# Binder variants against a putative MbtH-like protein

The target was a putative MbtH-like protein from bacteria.

Target sequence: MSTREHTAGPRVQVVVNHEEQYSIWPADREPPAGWTPVGVAGPEEECLDWIEAHWTDLRPLSLRRAMGAERVAAP

Starting minibinder, 88 residues: SKEMEEKAKKTIEIILKSEDPKEQIKAAKEFVKDVKKEIGYEAEAFEYLLDRIEKQKPPVEELKEILPLAVKTALEFYDAFKKLLANQ

The two are predicted to dock like this:
Amino acid sequence: MSTREHTAGPRVQVVVNHEEQYSIWPADREPPAGWTPVGVAGPEEECLDWIEAHWTDLRPLSLRRAMGAERVAAP
Amino acid sequence: SKEMEEKAKKTIEIILKSEDPKEQIKAAKEFVKDVKKEIGYEAEAFEYLLDRIEKQKPPVEELKEILPLAVKTALEFYDAFKKLLANQ
């Protein structure tokens, strides 16, 4: 594993749902209904790092709106 | 499947009744582990999410909002991936 320029692991894409929850899906497949690509794809660890950087409020969007999330978490 | 759906419901019930964040997170992790047995690496994002939640140490009341949705989302992903396999 340590002797090559890149790892031959699966390529994944970052997808998001209507609650602004993020996950990964195979990069060569269309996401399921209700999930939209964010435009990031690559090795799993890179996609997970992207999710950590961009999904910082882990509360679902519907909860954030119910709690008055206009203070901080406006898109 | 009906079995996975029932596991999700039981997991959510444990989370909503518990006042112990460790118990709440453990229940969610066990559910995601069951999902991972069926759909493999696509479930790793949910394991990673649960690890992030555990490290943030949110209060019980936030866990009662966050974890049920994470469980429902994992179930949704399980169902979507099973459809993907069925189309092969």
């Amino acid at each position: 594993m340590s002797t090559r320029e890149h790892t031959a692991g699966p390529r994944v894409q970052v997808v998001v749902n209507h609650e602004e929850q993020y996950s990964i899906w195979p990069a060569d497949r269309e996401p399921p209904a209700g999930w939209t690509p964010v435009g990031v794809a690559g090795p799993e660890e890179e996609c997970l790092d992207w999710i950590e950087a961009h999904w910082t409020d882990l509360r679902p969007l519907s909860l954030r709106r119910a709690m008055g999330a206009e203070r901080v978490a406006a898109p | 499947s009906k079995e996975m759906e029932e596991k999700a419901k039981k997991t959510i019930e444990i989370i909503l009744k518990s006042e112990d964040p460790k118990e709440q997170i453990k229940a969610a992790k066990e559910f995601v582990k069951d999902v991972k047995k069926e759909i493999g690496y696509e479930a790793e994002a949910f394991e990673y999410l649960l690890d992030r939640i555990e490290k943030q140490k949110p209060p019980v009341e936030e866990l009662k909002e966050i974890l049920p949705l994470a469980v429902k989302t994992a179930l949704e992903f399980y169902d979507a991936f099973k459809k993907l396999l069925a189309n092969q």

All structures and outcomes here are model predictions, and none has been checked by experiment.

## Around target W55, L58 and W35

The first variant was L49Y/E76L. Binder L49, on helix 3, lay against target W55 and L58, while E76, on helix 4, only grazed target A33 and W35. The pair ranked far lower than the start, which remained the working design. No reliable binding arrangement emerged. Tyrosine may have been too bulky for the leucine's place, but neither edit was tested alone.

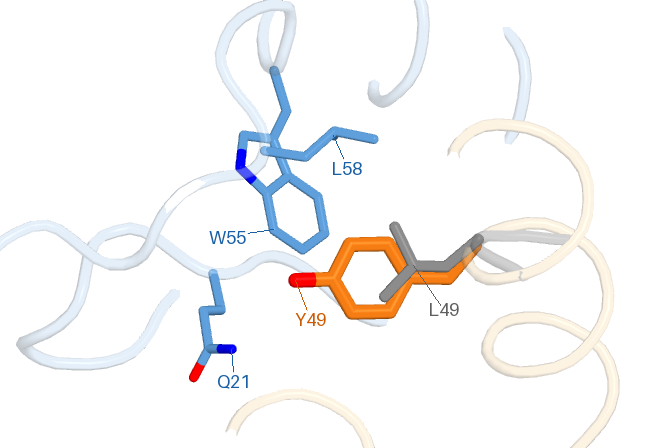
L49Y overlaid on the earlier pose, with the old side chain gray, the new one orange, and target Q21, W55 and L58 blue. These views use one predicted model apiece and draw its polar contacts as dashes; the text follows the consensus of the predictions, so the two can differ.

Q56D/E76D changed two lightly engaged binder residues: Q56 on helix 3, near target T56 and L58, and E76 again. Predicted binding was much weaker, and the complex could not be modelled with confidence. Such slight original contacts hardly explain this, although aspartate's poor fit to helices may have contributed.

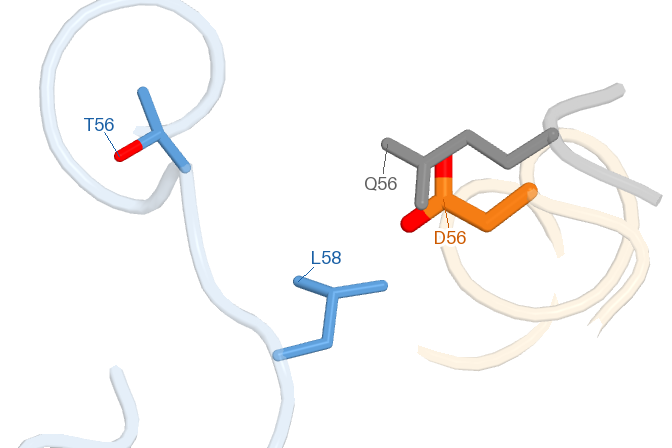
Binder edit Q56D beside target T56 and L58.

In R52L/L84R, the original binder R52 on helix 3 rested on target E52 and L58 and hydrogen-bonded to the backbone of target W55. Binder L84, on helix 4, met target W25 and R29. This variant underperformed in silico, and its placement was uncertain. Leucine cannot supply that hydrogen bond, and a new arginine might repel target R29, so either edit could have been responsible.

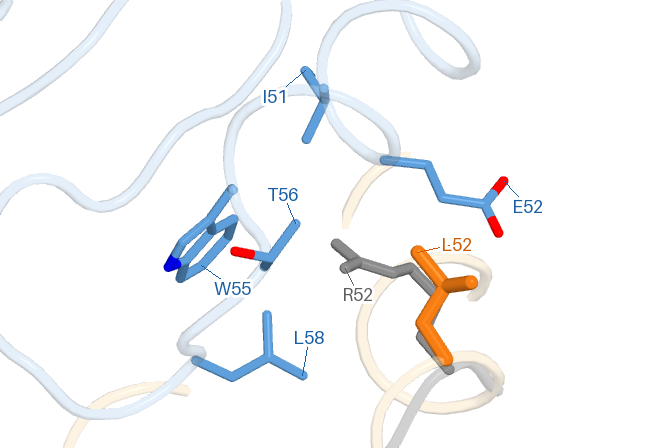
R52L superimposed on the earlier pose, among target I51, E52, W55, T56 and L58.

## The target surface from I24 to R29

L84M altered only the binder leucine touching target W25 and R29. It was predicted to bind far worse, with no dependable pose. Methionine is also hydrophobic, so leucine's branched shape may have mattered here.

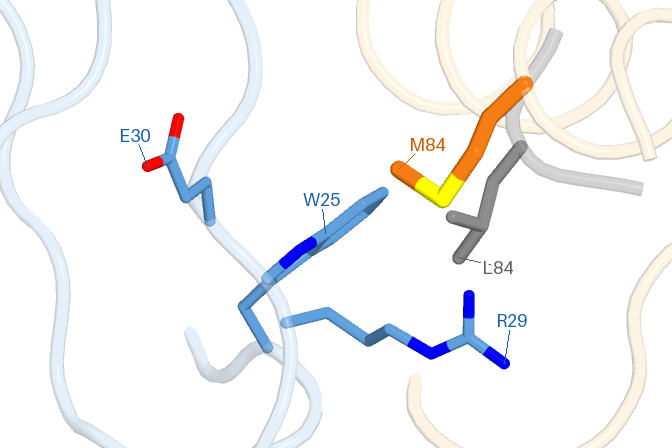
L84M laid onto the earlier pose near target W25, R29 and E30.

E42I replaced a helix 3 glutamate that leaned on target P26. Predicted affinity was much higher, and this became the working design. The isoleucine reached target I24 and W25 as well as P26, a largely nonpolar stretch that probably suited a hydrocarbon better than a carboxylate, which is costly to remove from water.

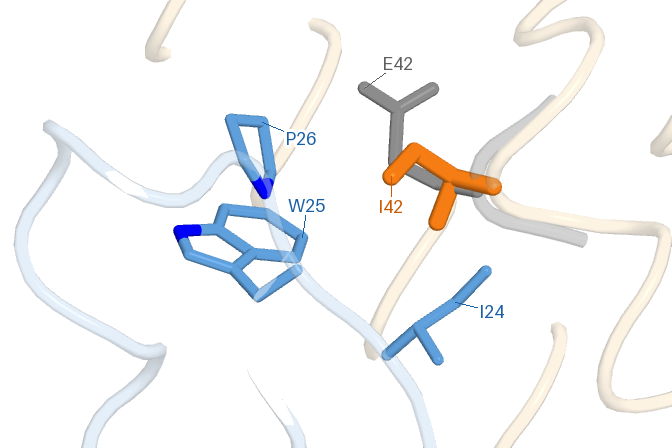
Binder edit E42I with target I24, W25 and P26.

I42A/I53L shortened that isoleucine and also changed binder I53, a helix 3 residue in faint contact with target L58. The variant ranked lower than the working design. Binder A42 merely brushed target S23 and I24, while L53 settled against target L58. Nearby, binder Y41 gained target P26 and binder A45 lost target I24. Reduced nonpolar coverage at position 42 is a plausible cause, though I53L may have contributed.

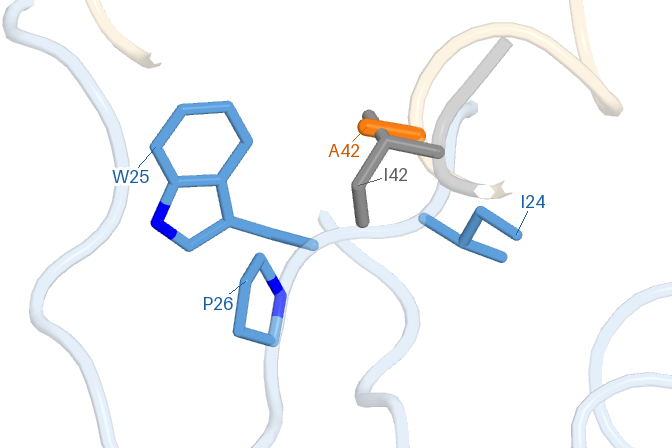
Binder edit I42A facing target I24, W25 and P26.

L84R was then tried alone, replacing a leucine whose steady partner was now target R29. It underperformed badly in silico and gave no trustworthy complex. Repulsion between the arginines is possible, but the methionine result suggested a broader preference for leucine's shape.

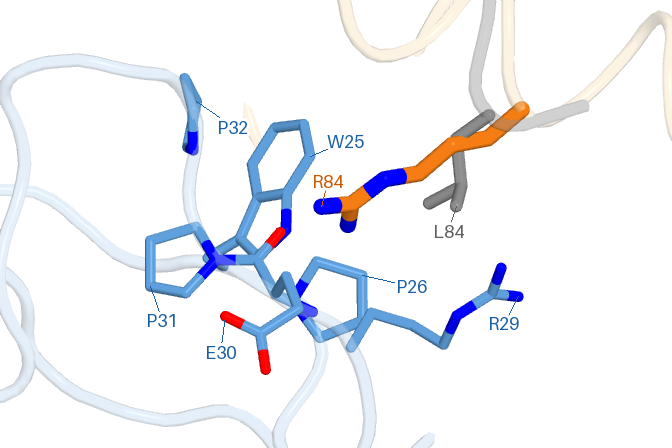
L84R overlaid on the earlier pose, with target W25, P26 and R29 through P32.

Its neighbor, binder L85, had no consistent target contact. With L85Q, predicted binding was essentially unchanged, and the edit was not kept. Glutamine found no partner either, which probably explains the tolerance.

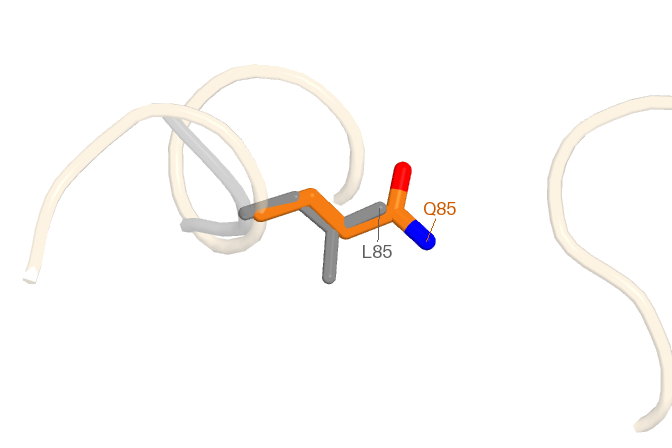
Binder edit L85Q, with no target residue near enough to draw.

## Beside target L58

I53Q put a polar amide where the binder's isoleucine had skimmed target L58. Predicted affinity was far lower, and the binder could not be placed reliably. So small a contact does not account for that; the isoleucine may instead have supported the binder's own fold.

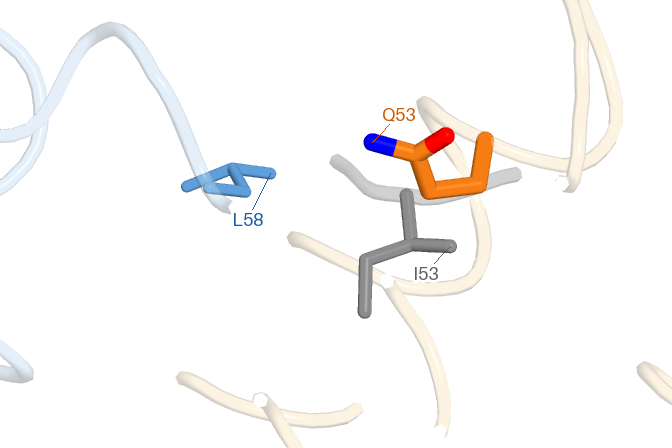
I53Q superimposed on the earlier pose next to target L58.

R52N removed the binder arginine that lay along target E52 and L58 and bonded to the target's W55 backbone. The variant was predicted to bind much worse. Asparagine scarcely reached target E52 and L58, and the hydrogen bond disappeared. Polarity was apparently insufficient without arginine's length.

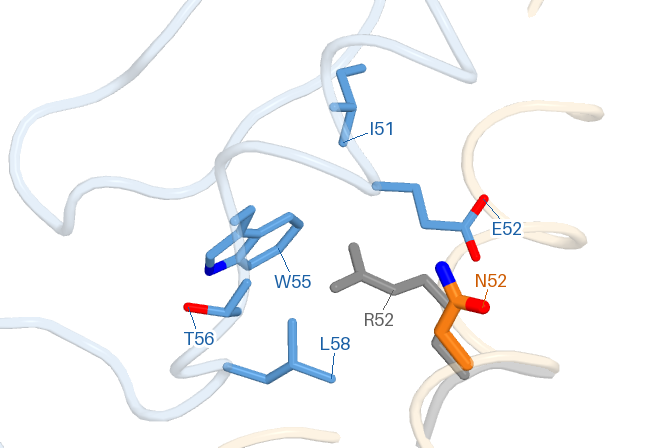
Binder edit R52N amid target I51, E52, W55, T56 and L58.

## The target helices carrying L48 and L63

Y48R/E65V edited both contact helices. Binder Y48 had pressed against target L48 and E52, hydrogen-bonding to the latter, and binder E65 had touched target L63. The pair outperformed the working design in silico, and both edits were carried forward.

Binder R48 kept target L48 and formed salt bridges with target D49 and E52. Binder V65 stayed on target L63, now joined by binder E62, while binder A45 lost target I24. Valine plausibly suited its leucine partner, but the paired change could not show which edit helped or whether the salt bridges mattered.

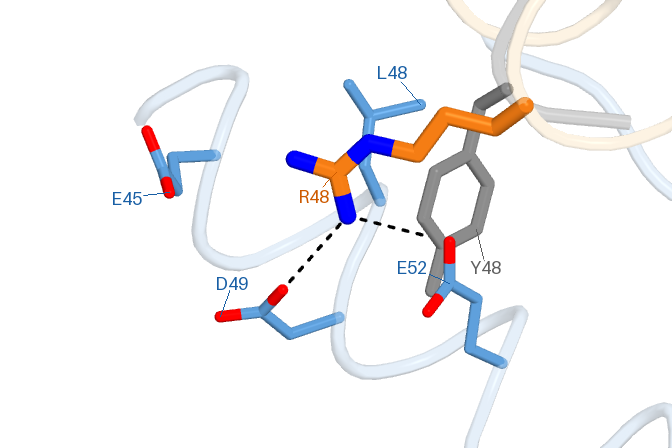
Binder edit Y48R opposite target E45, L48, D49 and E52.

R48K exchanged that salt-bridging arginine for another positive residue. It ranked about level, so arginine stayed. Lysine retained the contact with target L48 but neither bridge, suggesting that the bridges added little.

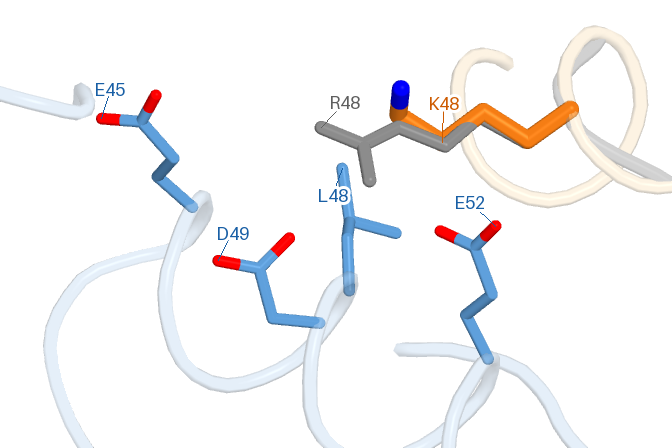
Binder edit R48K with target E45, L48, D49 and E52.

E44W/Q88L replaced binder E44 on helix 3, which sat close to the target's own like-charged E44, and binder Q88, a loop residue without a steady partner. Predicted binding was weaker. The tryptophan lay on target E44 and L48, and the leucine grazed target R29. However, binder Y41 lost target E44, and binder E62 lost target L63 and M67. The large ring may have shifted the binder, though its effect was not isolated.

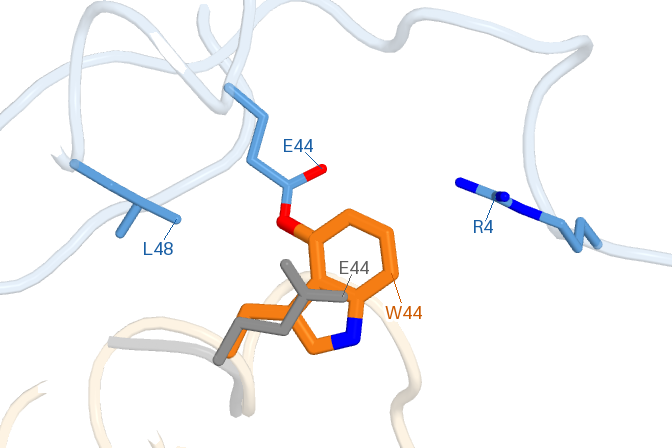
Binder edit E44W near target R4, E44 and L48.

I66V/F81V trimmed two helix 4 residues: I66, against target R59, and F81, against target W25 and P26. Predicted affinity hardly moved, and neither edit was retained. Binder V66 only skimmed target L58, R59 and P60, binder V81 kept just target W25, and binder E62 lost target L63 and M67. The missing contacts seemed dispensable, at least in this combination.

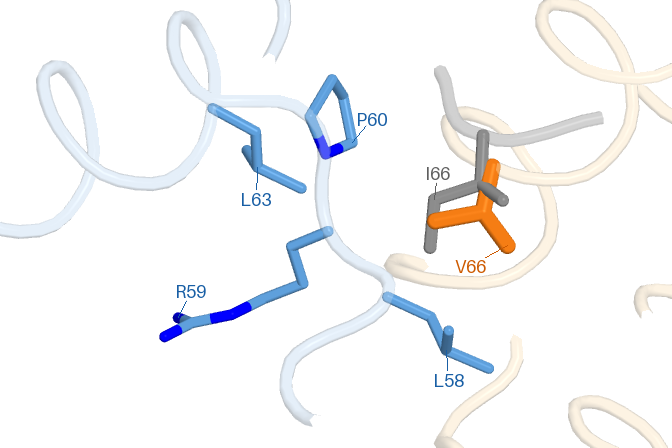
Binder edit I66V alongside target L58, R59, P60 and L63.

R48E reversed the charge of the binder arginine that touched target L48 and paired with target D49 and E52. The variant performed about the same in silico, leaving the working design unchanged. Glutamate still lay on target L48, without the bridges, and binder I66 gained target L63. Every residue tried at binder position 48 touched that same target L48, so this packing may have counted for more than charge.

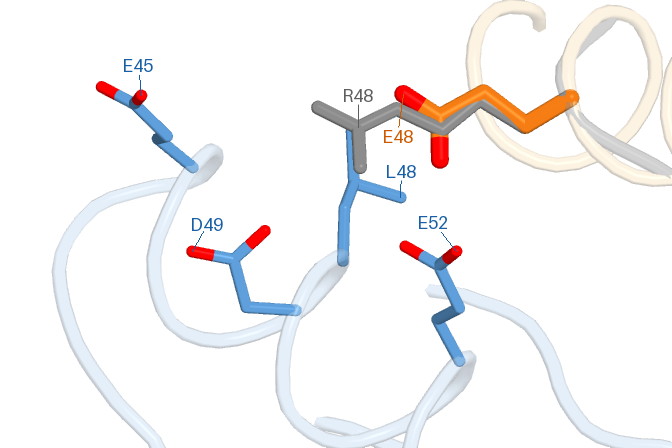
Binder edit R48E across from target E45, L48, D49 and E52.

## Around target W25 and W35

T73N/F77W changed helix 4 where T73 met target W35 and F77 met target S23, W25, P32 and W35. The variant was predicted to bind better and became the working design. Binder N73 kept target W35 and hydrogen-bonded to target Q21. Binder W77 retained the phenylalanine's partners, added target V15 and hydrogen-bonded to the backbone of target I24. Elsewhere, binder I42 picked up target I24, and binder E44 picked up target L48.

Tryptophan offers a larger ring and an NH donor that phenylalanine lacks, while asparagine's amide extends beyond threonine's hydroxyl. Either or both could explain the gain.

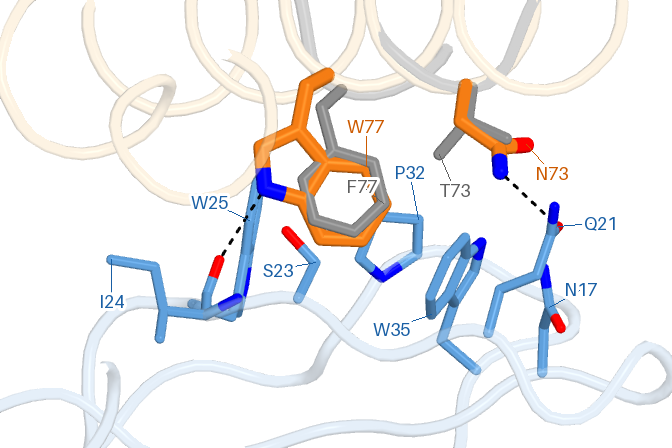
Binder edits F77W and T73N with target N17, Q21, S23, I24, W25, P32 and W35.

## The interface as a whole

The best design overall carried E42I/Y48R/E65V/T73N/F77W. It ranked far higher than the start and had a confidently predicted interface.

Final sequence: SKEMEEKAKKTIEIILKSEDPKEQIKAAKEFVKDVKKEIGYIAEAFERLLDRIEKQKPPVEELKVILPLAVKNALEWYDAFKKLLANQ

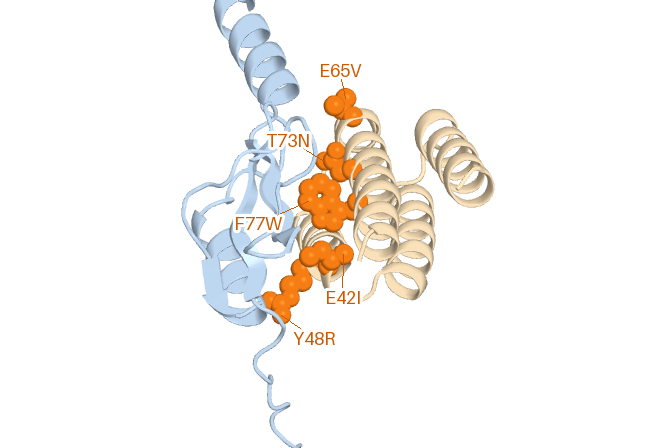
The final complex, with the target pale blue, the binder pale orange and side chains differing from the start as orange spheres.

The predictions favored a binder that covered the target's nonpolar patches with helices 3 and 4 and reached its backbone with hydrogen bonds. Single edits gave the clearest support to a hydrophobic isoleucine at binder position 42 over target I24 to P26, a long arginine at 52 reaching target W55, a nonpolar residue at 53, and leucine at 84 beside target R29. Paired edits supported binder N73 with W77 near the target's tryptophans and, less directly, binder V65 and L49.

Binder position 48 accepted either charge while touching target L48, position 85 accepted glutamine, and positions 66 and 81 tolerated valines together. The predictions argued against glutamate at binder position 42, a short side chain at 52, glutamine at 53, and methionine or arginine at 84. With less certainty about the individual causes, they also disfavored large aromatics at 44 and 49 and aspartates at 56 and 76.